Nanobody variants against an AlpA family phage regulatory protein

The target was the AlpA family phage regulatory protein of Alkanindiges illinoisensis.

Target sequence: MQHNTLPSGANIRFMRLPEVLARYPVSRSSWWRGIKAGQYPKPYKLSANVTAWLESDIESFLQSLANQQGAGHE

Starting nanobody, numbered sequentially along the chain: EVQLQASGGGFVQPGGSLRLSCAASGSTDSISLMGWFRQAPGKEREFVSAIRWRGGDASYYADSVKGRFTISRDNSKNTVYLQMNSLRAEDTATYYCAPMRRTSYPDGSFYWGQGTQVTVSS

All structures and binding changes described here were computed by structure prediction, and none was measured.

1. The model suggested that Arg102→Pro + Thr103→Val + Phe110→Met enhanced recognition of the target. In CDR3, Pro102 still lay against target Lys42 and Tyr44 but gave up arginine's salt bridge to target Asp57. Val103 formed a backbone hydrogen bond with target Pro43, and Met110 reached target Lys45 and Ser47, where phenylalanine had made no steady contact. Binder Ser104 also gained a hydrogen bond to target Lys42. This variant became the parent sequence.

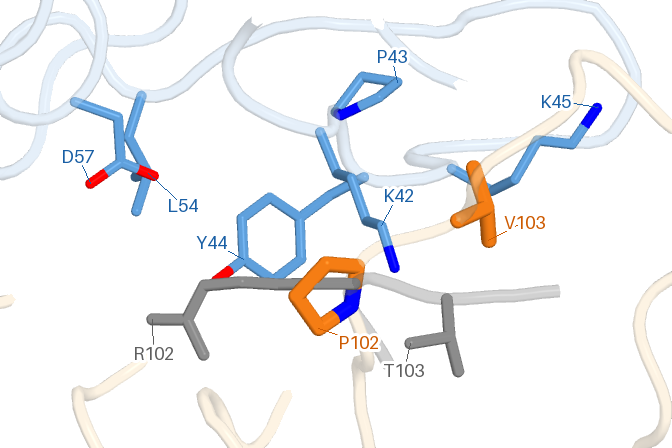
Arg102→Pro + Thr103→Val near target Lys42, Pro43, Tyr44 and Asp57, with old side chains gray, new ones orange and target residues blue. In every panel, a dashed line is a polar contact in that particular model; the description keeps to bonds found in a majority of the models.

2. The Pro102→Arg + Val103→Thr variant showed essentially unchanged predicted binding. Arg102 recovered its salt bridge, and Thr103 kept the backbone bond to target Pro43 while losing valine's packing. Because this reversal left only Met110 different from the start, the methionine probably accounted for the earlier gain. The parent sequence was retained.

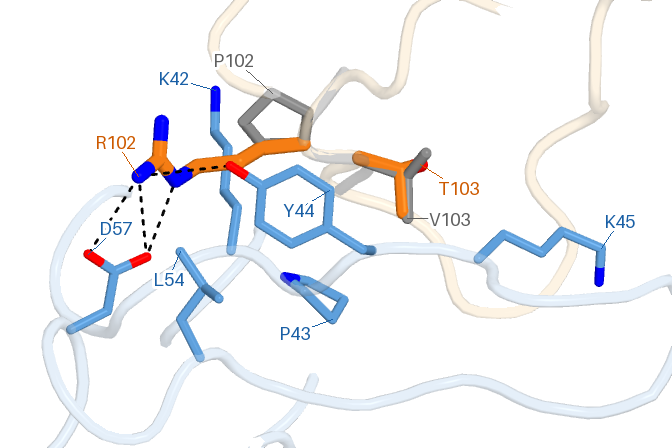
Pro102→Arg + Val103→Thr near target Lys42, Pro43, Tyr44 and Asp57.

3. According to the prediction, Leu33→Pro + Ser104→Val made the binder far worse at holding the target, and no reliable complex emerged. Leu33 of CDR1 had rested against target Phe14 and Tyr44, and Ser104 had bonded to target Lys42. Proline may have removed that aromatic packing or distorted the backbone, although this variant could not separate the two replacements.

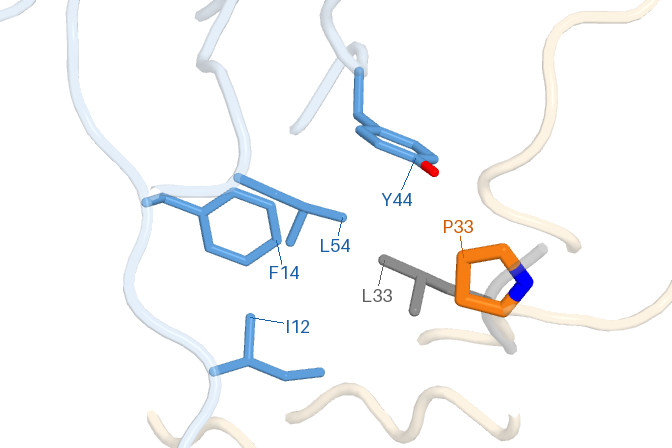
Leu33→Pro, laid onto the parent's pose, near target Phe14 and Tyr44.

4. With Ala58→Met + Tyr105→Gln, predicted affinity worsened. In CDR2, Met58 kept alanine's contact with target Ile12 but lost that with Ala10. In CDR3, Gln105 only grazed target Trp32 and Lys36, whereas tyrosine had leaned on Lys36. Either loss could have contributed.

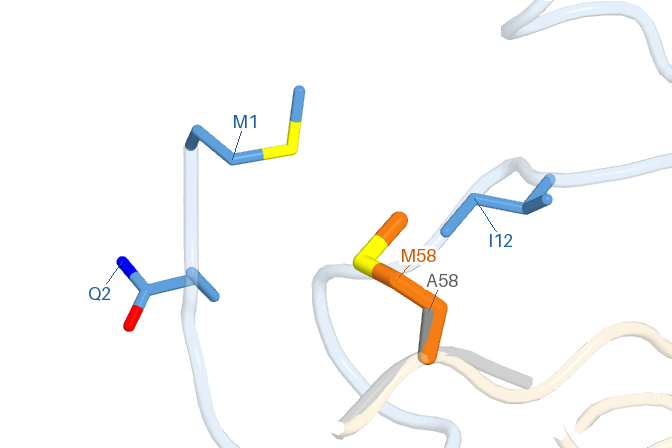
Ala58→Met near target Met1, Gln2 and Ile12, with the old binder laid onto the new pose.

5. Set against the parent sequence, Val103→Pro + Tyr105→His + Gly108→His was far inferior in predicted binding and could not be placed with confidence. Proline lacks an amide hydrogen, so it may have broken the backbone pairing of position 103 with target Pro43. The histidines also replaced a contact with target Lys36 and added bulk near target Lys45 and Ala48, leaving the cause unresolved.

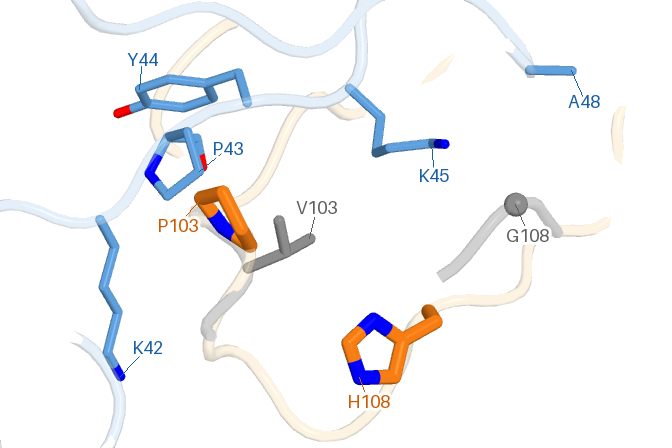
Val103→Pro + Gly108→His, laid onto the parent's pose, near target Pro43, Lys45 and Ala48.

6. The model suggested that Ala50→Ser + Ser104→Tyr severely hindered recognition, leaving no dependable binding arrangement. Ala50 of CDR2 had only brushed target Ile12. A tyrosine ring may have been too large for the place where Ser104 met target Lys42, though it was not tested alone.

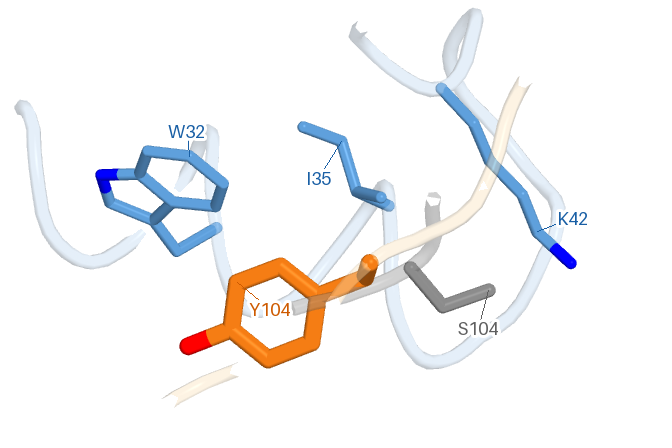
Ser104→Tyr near target Trp32, Ile35 and Lys42.

7. The Asp57→Glu + Asp107→Ser variant showed reduced predicted binding. Glu57 of CDR2 lost aspartate's faint contact with target Gly9 and Ala10, and Ser107 of CDR3 lost a backbone hydrogen bond to target Lys45. Although binder Tyr60 gained target Leu54, Ser59 no longer paired with the backbone of target Ala10 and Ile12, and Leu33 left target Phe14. The cost seemed to extend beyond the replaced residues.

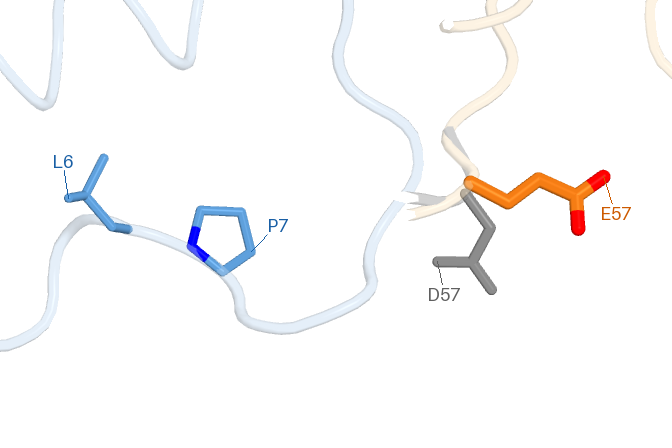
Asp57→Glu near target Leu6 and Pro7.

8. According to the prediction, Asp57→Trp + Ala58→Arg + Ser59→Gly made the binder much worse at holding the target, with no credible complex. This CDR2 segment had run closely alongside target Ala10 and Ile12. Bulky side chains followed by a flexible glycine plausibly disrupted its backbone pairing.

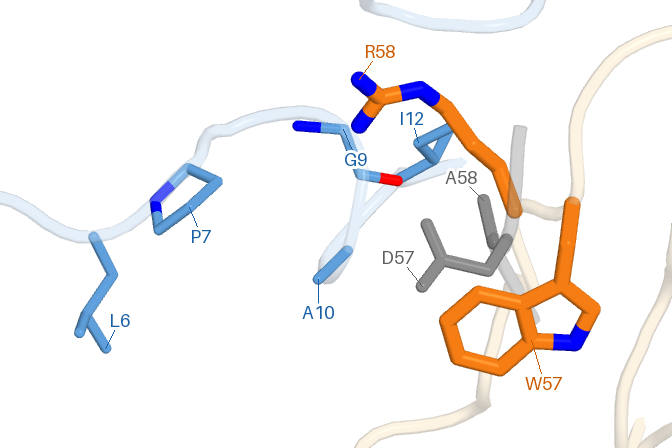
Asp57→Trp + Ala58→Arg near target Gly9, Ala10 and Ile12.

9. With Ser104→Val + Tyr105→Ser, predicted affinity improved. Val104 exchanged serine's hydrogen bond for nonpolar contact with target Ile35 and Lys42, while Ser105 merely skimmed target Trp32 and Lys36. A compact hydrophobic group appeared to suit the edge of this helix, though the smaller neighbor may also have helped. Valine's acceptance here pointed to Pro33 as the likelier problem in variant 3. Both replacements entered the parent sequence.

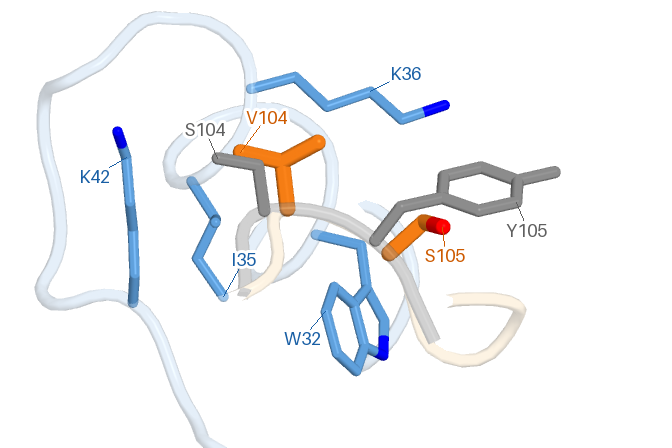
Ser104→Val + Tyr105→Ser near target Trp32, Ile35, Lys36 and Lys42.

10. The Arg101→Tyr variant was practically indistinguishable from the parent sequence in predicted binding. Both side chains at this CDR3 position made only glancing contact with target Pro43 and Tyr44, which probably explained why exchanging a charge for a ring mattered so little. It was not adopted.

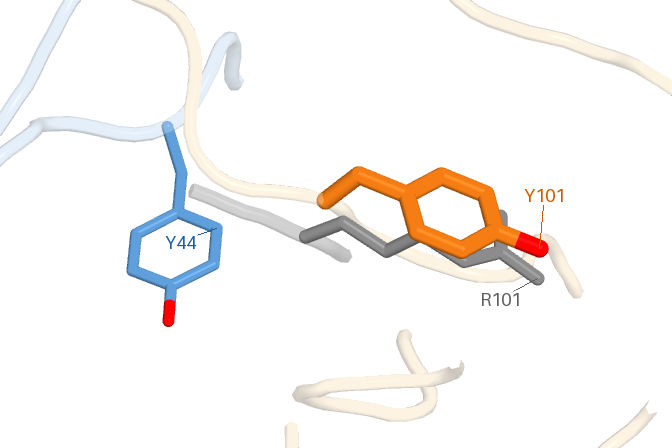
Arg101→Tyr near target Tyr44.

11. The model suggested that Gly108→Ala enhanced recognition. The contacts did not explain this, since both residues only brushed target Lys45. Alanine restricts the backbone more than glycine and may have steadied CDR3 while adding little bulk. Ala108 was carried into the parent sequence.

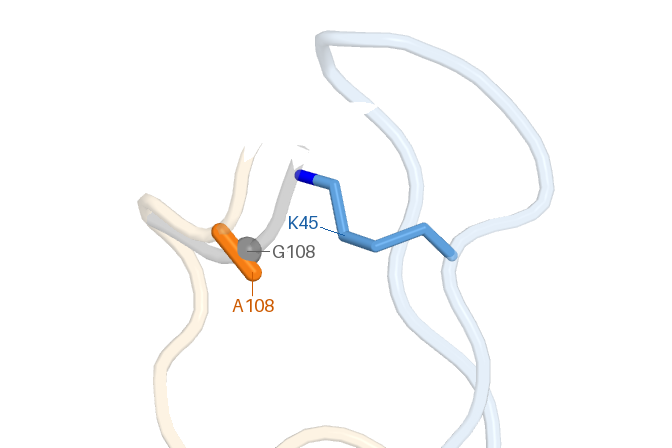
Gly108→Ala near target Lys45.

12. The Ala58→Ser variant showed about the same predicted binding. Serine stayed against target Ile12 and replaced packing against target Ala10 with a hydrogen bond to its backbone, while binder Arg52 gained a bond to target Ser56. Either small residue apparently fitted, and the parent sequence kept alanine.

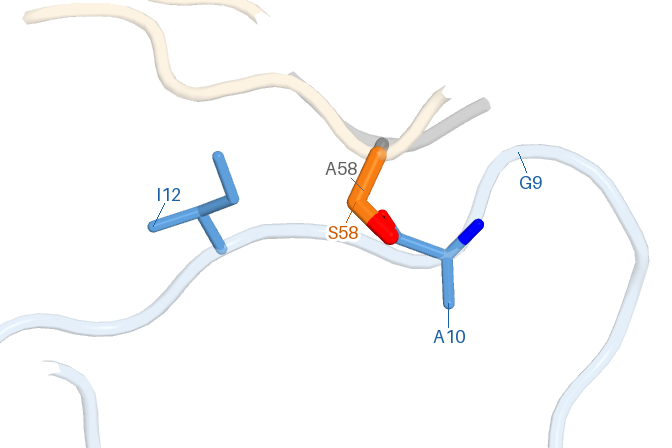
Ala58→Ser near target Gly9, Ala10 and Ile12.

13. According to the prediction, Asp57→Arg + Ala58→Ser + Arg101→Tyr made the binder worse at holding the target. The binder shifted, and positions 57 and 58 lost touch with the target. Binder Arg52 gained a salt bridge to target Asp57 and Tyr60 met target Leu54, but Ser59 lost its backbone bond to target Ile12 and Leu33 left target Phe14. Since the other replacements had each been neutral, Arg57 was the likeliest cause, echoing the losses seen with Glu57.

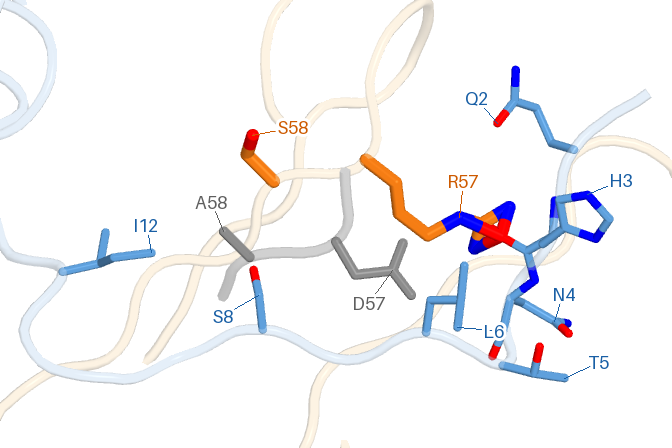
Asp57→Arg + Ala58→Ser near target Leu6, Ser8 and Ile12.

14. With Ser32→Gly, predicted affinity was maintained. This CDR1 position lost its hydrogen bond to target Tyr44, and framework Phe37 lost contact with target Leu46. Neither interaction seemed essential, but the replacement offered no advantage and was not kept.

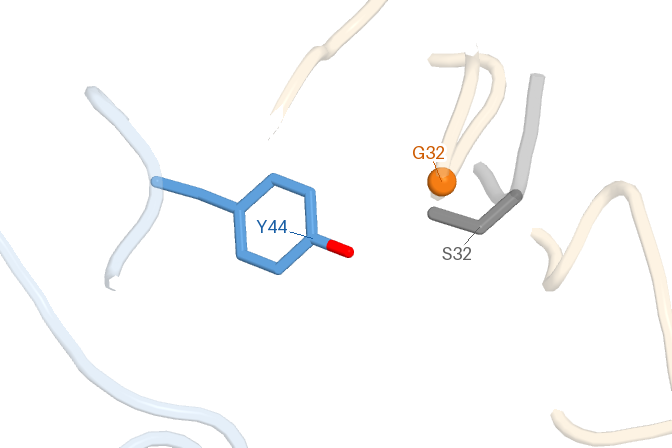
Ser32→Gly near target Tyr44.

15. Against the parent sequence, Leu33→Met + Val104→Ala + Ser105→Gly was far inferior in predicted binding. Met33 kept target Phe14 and Tyr44 and also reached Ile12 and Leu54. Ala104, however, lost valine's hold on target Ile35, Lys36 and Lys42, and Gly105 no longer brushed target Trp32. Detachment of this part of CDR3 from the helix was the most plausible explanation.

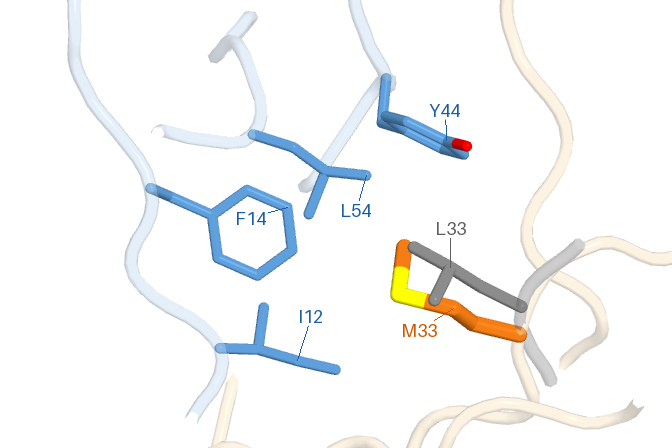
Leu33→Met near target Ile12, Phe14, Tyr44 and Leu54.

16. The model suggested that Ser59→Gly hindered recognition. Glycine kept the backbone bond to target Ile12 but lost that to Ala10, and binder Ala58 came away from Ile12. Although serine had bonded through its main chain, its side chain probably helped keep CDR2 in a shape suited to pairing.

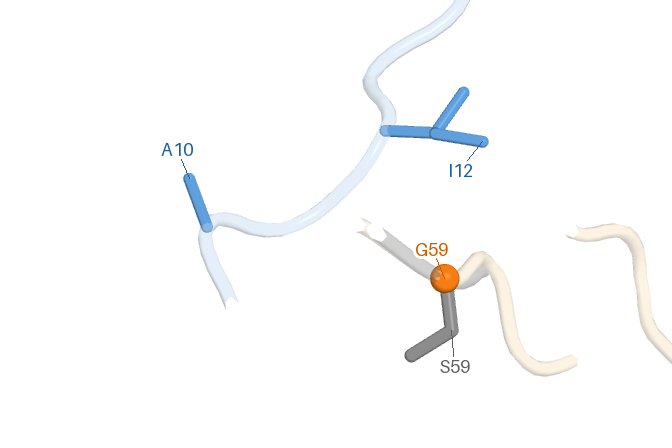
Ser59→Gly near target Ala10 and Ile12.

17. The Ala58→Tyr + Ser59→Phe + Pro102→Trp variant showed greatly reduced predicted binding, and its position on the target was uncertain. Large rings replaced small residues both along target Ala10 and Ile12 and against target Lys42 and Tyr44. Crowding at either site could have been responsible.

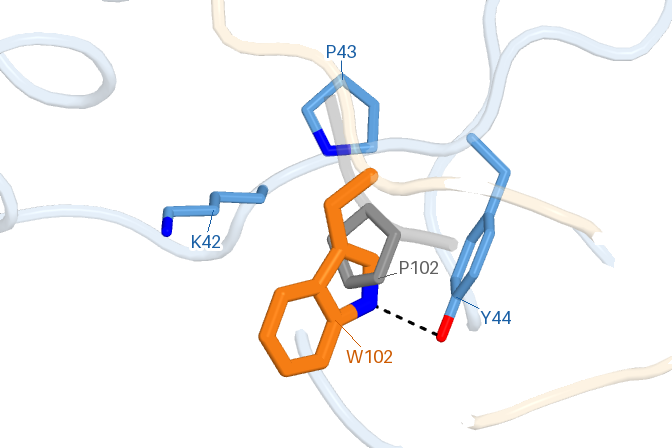
Pro102→Trp near target Lys42, Pro43 and Tyr44.

18. According to the prediction, Met100→Arg + Val103→Ile + Ser105→Glu made the binder far worse at holding the target, and no trustworthy complex was obtained. Arginine put a charge where CDR3 methionine had lain against target Tyr44, isoleucine added bulk beside target Pro43 and Lys45, and glutamate brought a charge near target Trp32. Their separate effects remained unknown.

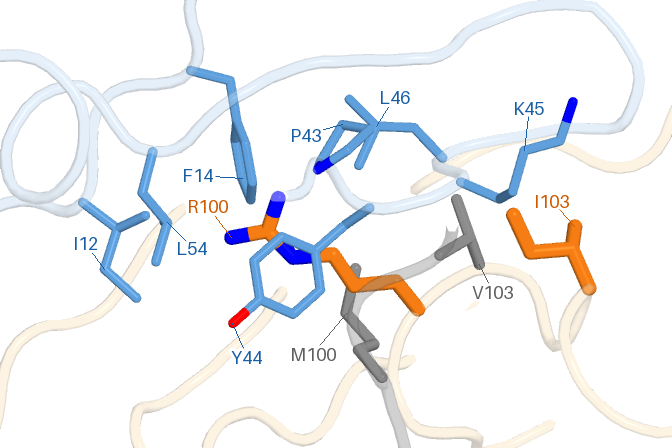
Met100→Arg + Val103→Ile, laid onto the parent's pose, near target Phe14, Pro43, Tyr44 and Lys45.

19. With Asp29→Phe + Arg101→Tyr, predicted affinity was maintained. Position 29 in CDR1 made no steady contact with either side chain, and Tyr101 again only grazed target Pro43 and Tyr44. Both positions appeared peripheral, and the parent sequence stood.

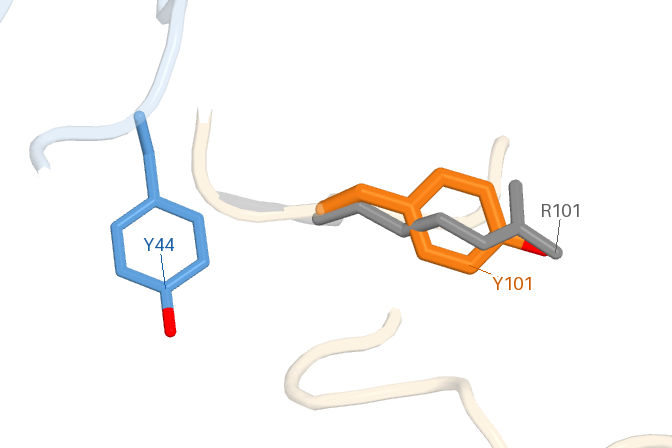
Arg101→Tyr near target Tyr44.

The best design overall was variant 11, which carried Arg102→Pro + Thr103→Val + Ser104→Val + Tyr105→Ser + Gly108→Ala + Phe110→Met. It was predicted to bind far better than the starting nanobody, although confidence in its interface was only moderate.

Final sequence: EVQLQASGGGFVQPGGSLRLSCAASGSTDSISLMGWFRQAPGKEREFVSAIRWRGGDASYYADSVKGRFTISRDNSKNTVYLQMNSLRAEDTATYYCAPMRPVVSPDASMYWGQGTQVTVSS

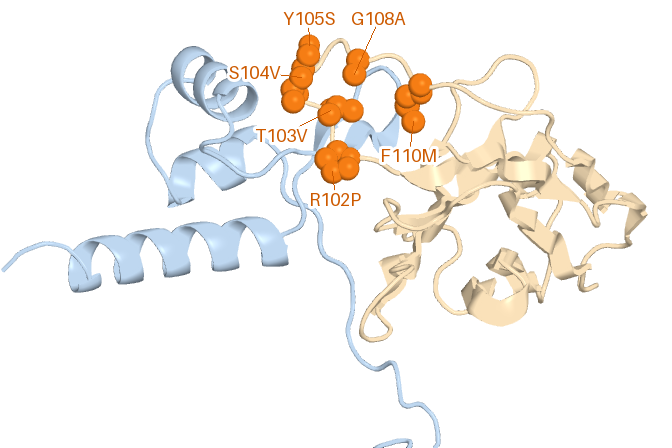
The final complex, with the target pale blue, the binder pale orange and side chains that differ from the start as orange spheres.

Taken together, the predictions favored a binder that covered the target's Lys42 to Ser47 stretch with modestly sized, mostly nonpolar side chains. Methionine at binder position 110, against target Lys45, Leu46 and Ser47, and alanine at 108 were the best-supported gains. Valine at 104, paired with serine at 105, suited the helix bearing target Ile35 and Lys36. Positions 102 and 103 accepted either proline and valine or arginine and threonine, with the backbone bond to target Pro43 preserved. Binder Leu33, Phe47, Tyr60 and Met100 supplied hydrophobic cover for target Phe14, Tyr44 and Leu46. In CDR2, the predictions favored aspartate at 57, alanine or serine at 58 and serine at 59, maintaining the backbone pairing with target Ala10 and Ile12. Positions 29, 32 and 101 tolerated the replacements tried.

The predictions argued against glycine at 59 and, less certainly because these changes came in combinations, against longer or bulkier residues at 57 to 59, proline at 33 or 103, arginine at 100, tryptophan at 102, and either alanine or tyrosine at 104. New salt bridges did not by themselves improve predicted binding, which appeared to depend more on close nonpolar fit and intact backbone pairing.